User: The target is an FHA domain-containing protein from Micromonosporaceae, possibly just one domain of it.

Target sequence: MLPGPTSADVAFGHRPGGRDGFTASRVLRWTATAVPDRKFYAATGLRSPRAPFPVHCPARRFVLTGTQAWIGWRGDTLRPRPEIDLGGWSGDPGVSRLHALLQAGPDGWTLLEPGSLGGTAVNDVYTPVPVDVLIPVGHGTRIHVGVWTTITLRAETVDVG

Starting binder, a 70-residue minibinder: MLRVRFERPGRRSVQTYVFRSREDAKDAKILLRVNALNAKRAGDPLTPEEQRRLDEILRELDRFMERMRR

Structure prediction before any mutation:
Amino acid sequence: MLPGPTSADVAFGHRPGGRDGFTASRVLRWTATAVPDRKFYAATGLRSPRAPFPVHCPARRFVLTGTQAWIGWRGDTLRPRPEIDLGGWSGDPGVSRLHALLQAGPDGWTLLEPGSLGGTAVNDVYTPVPVDVLIPVGHGTRIHVGVWTTITLRAETVDVG
Amino acid sequence: MLRVRFERPGRRSVQTYVFRSREDAKDAKILLRVNALNAKRAGDPLTPEEQRRLDEILRELDRFMERMRR
């Protein structure tokens, strides 16, 4: 059981500096921002007409509100969208439907790579992480998936009142 | 078409997957393994019998995926 960011709107024991105890409640909000990443693309060796670096792919931001977040894309309309849905017209062709899983932990998340064909890498170390090994990740972690996609995790303190 | 059913009788828990493609079978394998991991992390790991059944299902999915490699 991994409490914590799964209740990202509730942060145990975390308080900003200062003593303002009755003005507002403060919680951590986690977001993931996916961008096309030229450094990662250069490292993958998958440059080809079938997998070009995208021309029009704006950053996509996802607010992580649950206990877990799948990185992937919706393959079957009968299943819910992954929380970090990288599908669509400008989608990275190297991203698997169920590519990688983030699960809430006490101070961040754990990343699980369950065996995507292209793998998952972190923090500009482009060698894939081991399959089925739980990797701690947190604020500022960069997650590399597919041919050119990098996802940055961020935690920010927000007022809920 | 392949249908796979995994039960935890003492927990009244059933996971059923229906799939027609290699991709669906890959998804099923992933979800079954993740669910087993989550059960273990929640203090309720699979029993030896449940683990044997899961391993059989994973092998069946591997055989299905190999047949569908084309």

What is the site like?

Advisor: The binder's helix lies across target strands carrying Trp70, Gln103 and Leu112, and loops carrying Arg79, Arg97, Leu98, Pro114 and Asp132. Every structure and outcome here is a model's prediction, plausible but unverified by experiment.

User: Each step alters the parent sequence, the best design so far. Is the binder improved by E23D with V34L, both in the helix?

Advisor: It appears not; predicted binding worsens. Binder position 23 only grazes target Arg97 either way. Val34 rests on target Trp70, and leucine also reaches Leu101. The extra bulk may fit poorly, but neither substitution can be blamed alone.

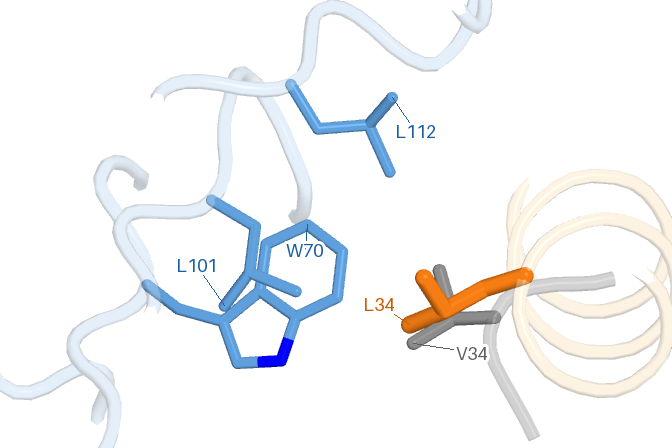
V34L near target Trp70, Leu101 and Leu112, with the old side chain gray, the new one orange and target residues blue. In every panel, a dashed line is a polar contact in that particular model; some don't hold up in repeat predictions, and the text doesn't count them.

User: What would you expect from V34R?

Advisor: Expect much weaker binding. The model finds no reliable placement for the binder. A long, charged side chain probably suits Trp70's hydrophobic surroundings far less than compact valine does.

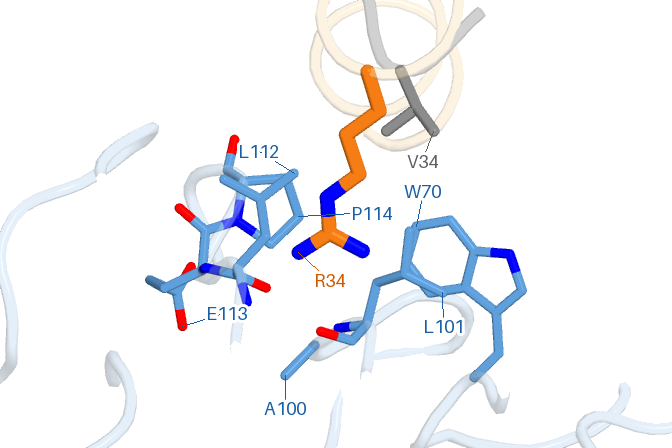
V34R overlaid on the parent's pose, near target Trp70, Leu101 and Leu112.

User: Would R33Y help or hurt?

Advisor: Hurt badly, the model predicts. Binder Arg33 hydrogen-bonds to the backbone of target Pro114 and forms a salt bridge with Asp132. Tyrosine lacks that positive charge, and the binding mode becomes uncertain.

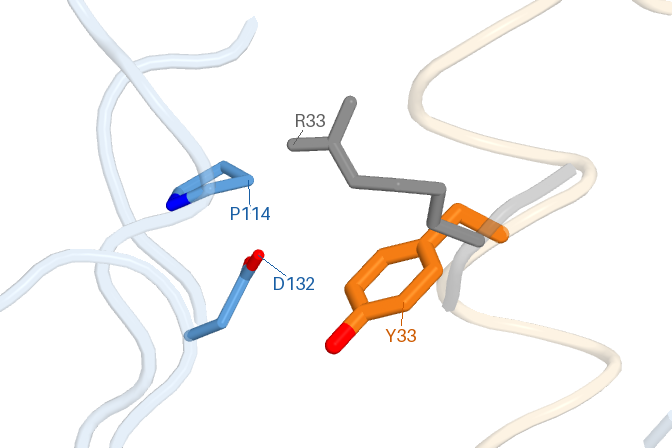
R33Y beside target Pro114 and Asp132.

User: Is D27Y something I'd regret ordering?

Advisor: Probably; predicted binding falls sharply. Binder Asp27 pairs with target Arg79 and Arg97 and touches Leu98. Tyrosine replaces the charge with a bulky ring, and no convincing complex emerges.

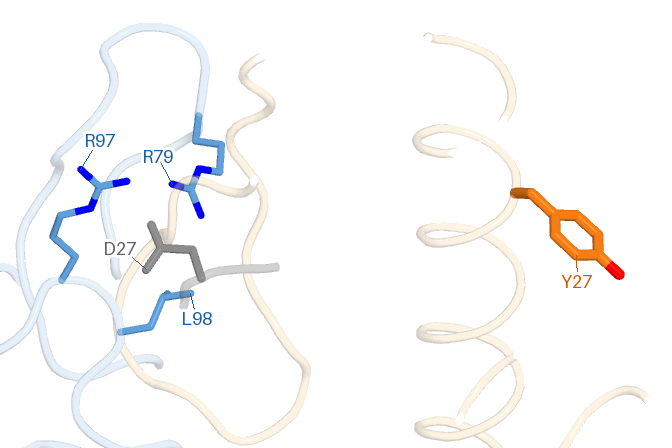
D27Y overlaid on the parent's pose, near target Arg79, Arg97 and Leu98.

User: Is the binder improved by L31I?

Advisor: It appears not; predicted binding hardly changes. Isoleucine keeps leucine's contact with target Leu98 and adds Arg79, so either hydrophobic shape seems acceptable. The parent sequence keeps Leu31.

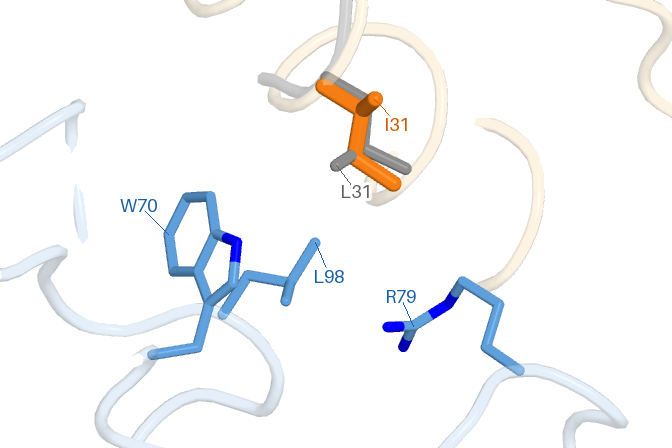
L31I near target Trp70, Arg79 and Leu98.

User: What would you expect from R41D?

Advisor: Expect roughly unchanged binding. Aspartate loses arginine's hydrogen bond to target Gln103 but still touches Leu134, while binder Leu37 gains contact with target Asp132. That hydrogen bond seems dispensable, though the parent sequence keeps Arg41.

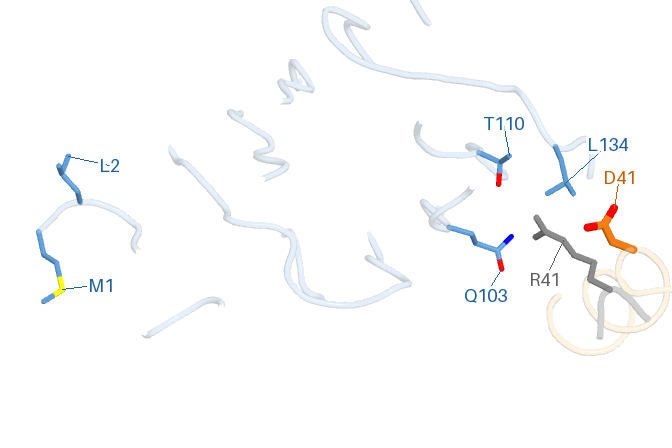
R41D near target Gln103, Thr110 and Leu134.

User: Would R33A help or hurt?

Advisor: Hurt, by the prediction, though less than tyrosine. Alanine reaches neither Pro114 nor Asp132 on the target. Losing arginine's polar links seems costly in itself, and tyrosine's bulk may add a further penalty.

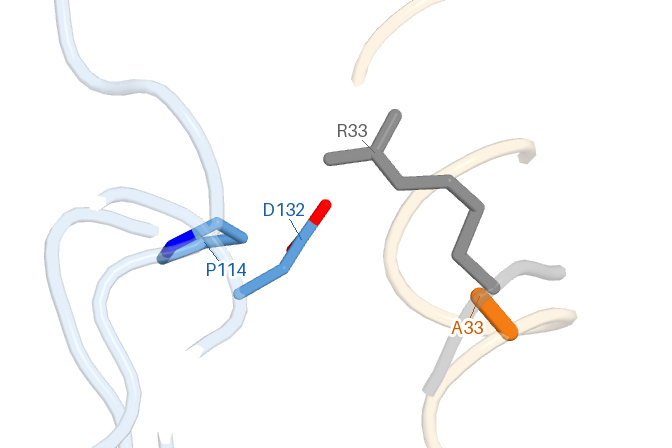
R33A beside target Pro114 and Asp132.

User: Would I regret ordering D27S?

Advisor: Probably; modelled binding is far worse, with no dependable placement. Serine is small, so bulk cannot explain both substitutions here. The likelier shared cause is losing the negative charge facing the target's arginines.

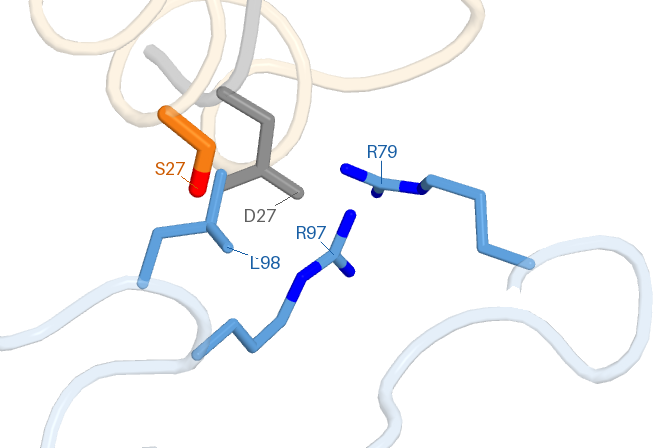
D27S overlaid on the parent's pose, near target Arg79, Arg97 and Leu98.

User: Is the binder improved by T16S with L37M?

Advisor: It appears so; predicted binding strengthens, and both join the parent sequence. Position 16, in the binder's second strand, has no lasting target contact before or after. In the helix, Met37 lies against target Leu112 as leucine does. Flexible methionine may fit better, but the credit cannot be separated.

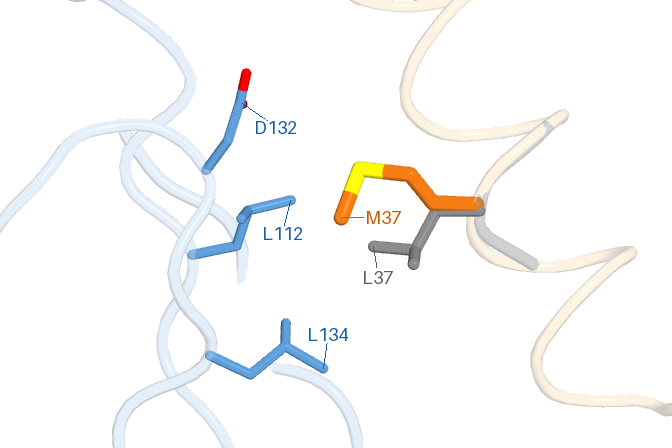
L37M near target Leu112, Asp132 and Leu134.

User: What would you expect from D27W?

Advisor: Expect far weaker binding. Aspartate's salt bridges with target Arg79 and Arg97 give way to a large neutral ring, and the model cannot settle on a complex. Again, the missing charge is the likely cause.

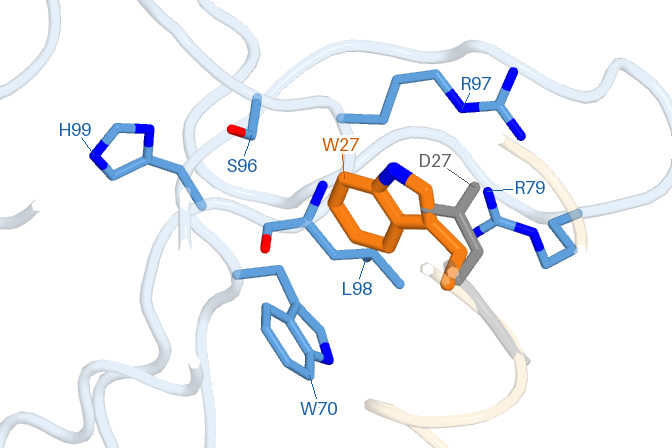
D27W overlaid on the parent's pose, near target Arg79, Arg97 and Leu98.

User: Would V18Y help or hurt?

Advisor: Help, the model predicts, so it is carried forward. Val18, in the binder's second strand, makes no consistent target contact, while the longer tyrosine just brushes target Leu78. So faint a touch hardly explains the gain.

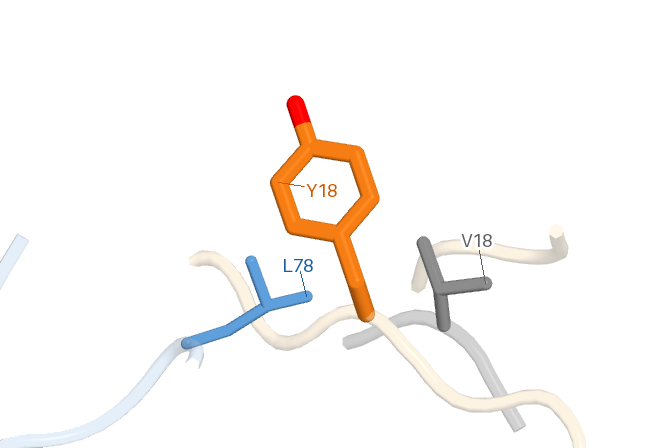
V18Y beside target Leu78.

User: Is D24Q something I'd regret?

Advisor: Not really; predicted binding is about the same. Asp24, in the binder's helix, pairs with target Arg97 but sits near the like-charged Asp76. Glutamine gives up the salt bridge and instead touches and hydrogen-bonds to Asp76, plausibly an even trade. The parent sequence keeps Asp24.

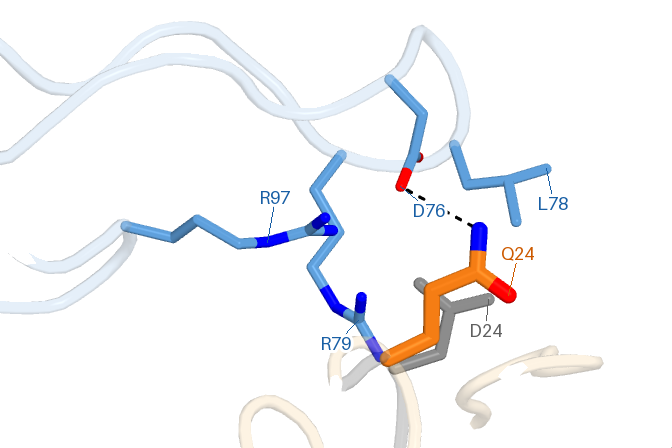
D24Q near target Asp76, Arg79 and Arg97.

User: Is the binder improved by I30V?

Advisor: It appears not; the prediction barely moves. Like isoleucine, valine nestles against target Trp70, Leu98 and Pro114, suggesting this hydrophobic spot tolerates a slightly smaller side chain. Ile30 stays.

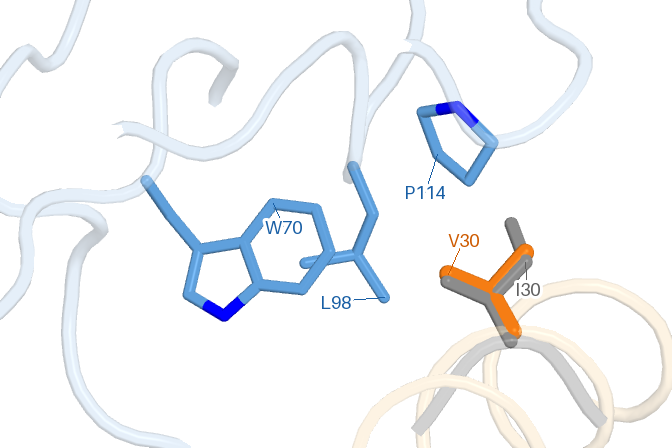
I30V near target Trp70, Leu98 and Pro114.

User: What would you expect from I30M with V34W?

Advisor: Expect much weaker binding. Ile30 and Val34 both sit against target Trp70, and their replacements leave no trustworthy arrangement. Crowding by tryptophan would fit the other results at position 34, but methionine could contribute too.

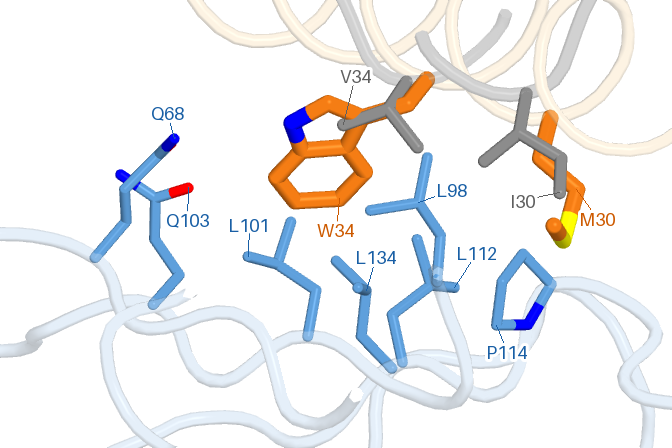
I30M and V34W near target Leu98, Leu101, Leu112 and Pro114.

User: Would D24F help or hurt?

Advisor: Hurt greatly, in the model. Phenylalanine touches target Gly75, Asp76 and Arg97 but loses the salt bridge. Unlike glutamine, it offers no hydrogen bond in return, which probably matters beside these charged residues.

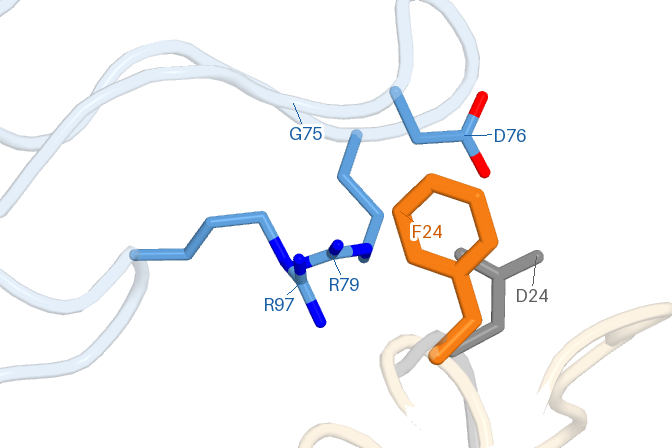
D24F near target Gly75, Asp76 and Arg97.

User: Would I regret ordering F19A?

Advisor: No, it improves predicted binding and enters the parent sequence. Neither phenylalanine nor alanine at this position in the binder's second strand holds a contact with the target, so the contacts leave the gain unexplained.

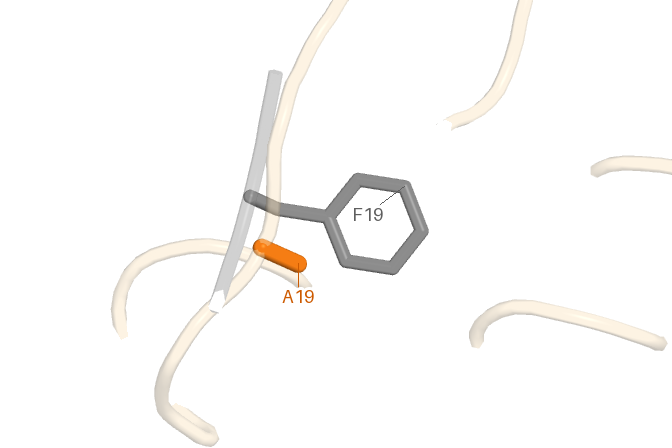
F19A, with no target residue close enough to draw.

User: Is the binder improved by L31E?

Advisor: It appears not; predicted binding weakens. Leu31 now touches target Trp70, Arg79 and Leu98. Glutamate keeps Leu98 and forms a salt bridge with Arg79, but loses Trp70. Elsewhere, binder Tyr17 meets Arg79 and binder Glu23 leaves Arg97. Hydrophobic packing here seems worth more than the new charge pair.

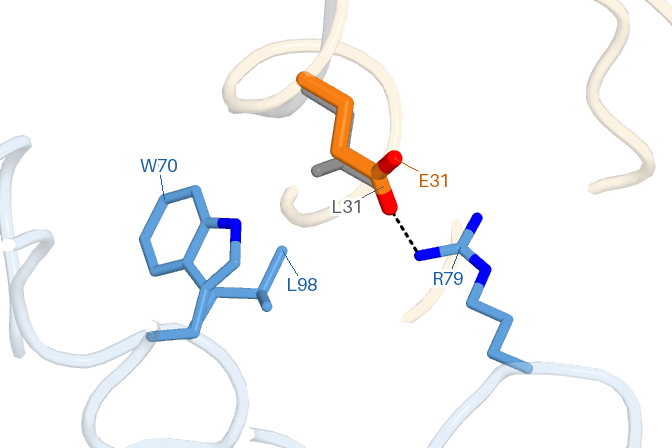
L31E near target Trp70, Arg79 and Leu98.

User: What would you expect from D27Y with R33M?

Advisor: Expect far weaker binding, with no credible placement. Binder Asp27's salt bridge to target Arg97 goes, as do binder Arg33's links to Pro114 and Asp132. D27Y alone is already very damaging in an earlier parent sequence, so methionine's share is unknown.

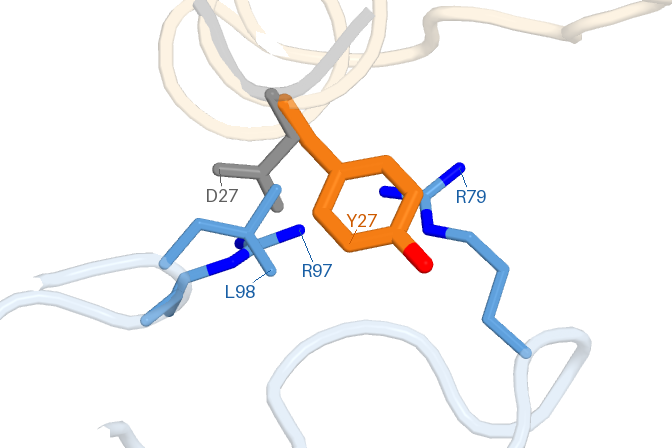
D27Y overlaid on the parent's pose, near target Arg79, Arg97 and Leu98.

User: Which design comes out best overall?

Advisor: The one carrying T16S, V18Y, F19A and L37M. Its predicted binding is far better than the start's, and the model is confident in its interface.

Final sequence: MLRVRFERPGRRSVQSYYARSREDAKDAKILLRVNAMNAKRAGDPLTPEEQRRLDEILRELDRFMERMRR

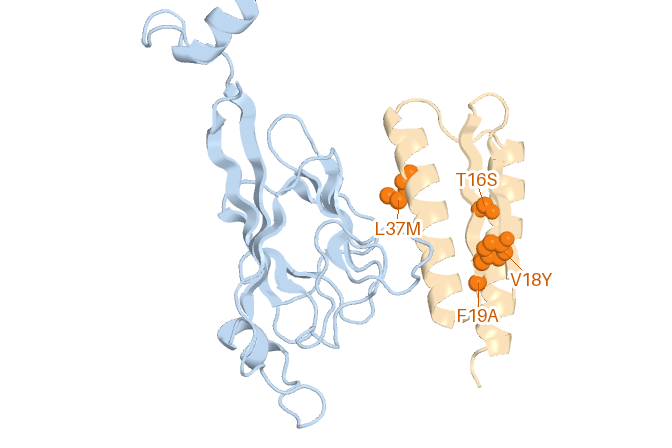
The final complex, with the target pale blue, the binder pale orange and side chains that differ from the start as orange spheres.

User: What does this target want from a binder?

Advisor: The predictions favor a helix with a hydrophobic middle flanked by charges. Binder Asp27 faces target Arg97, and binder Arg33 engages target Asp132 and the Pro114 backbone; every replacement tried at either position fares worse.

Between them, the target's Trp70 and Leu98 patch favors modest aliphatic side chains: isoleucine or valine at binder position 30, leucine or isoleucine at 31, and valine at 34. Binder position 24 accepts polar aspartate or glutamine, and 41 tolerates a charge reversal. Binder Asn38 hydrogen-bonds to target Gln103 but is untested.

The model also favors Met37 against target Leu112, tried only alongside Ser16, and the strand residues Tyr18 and Ala19, for unclear reasons. It argues against aromatic rings at 24, 27 or 33, charge at 31 or 34, and probably extra bulk at 34.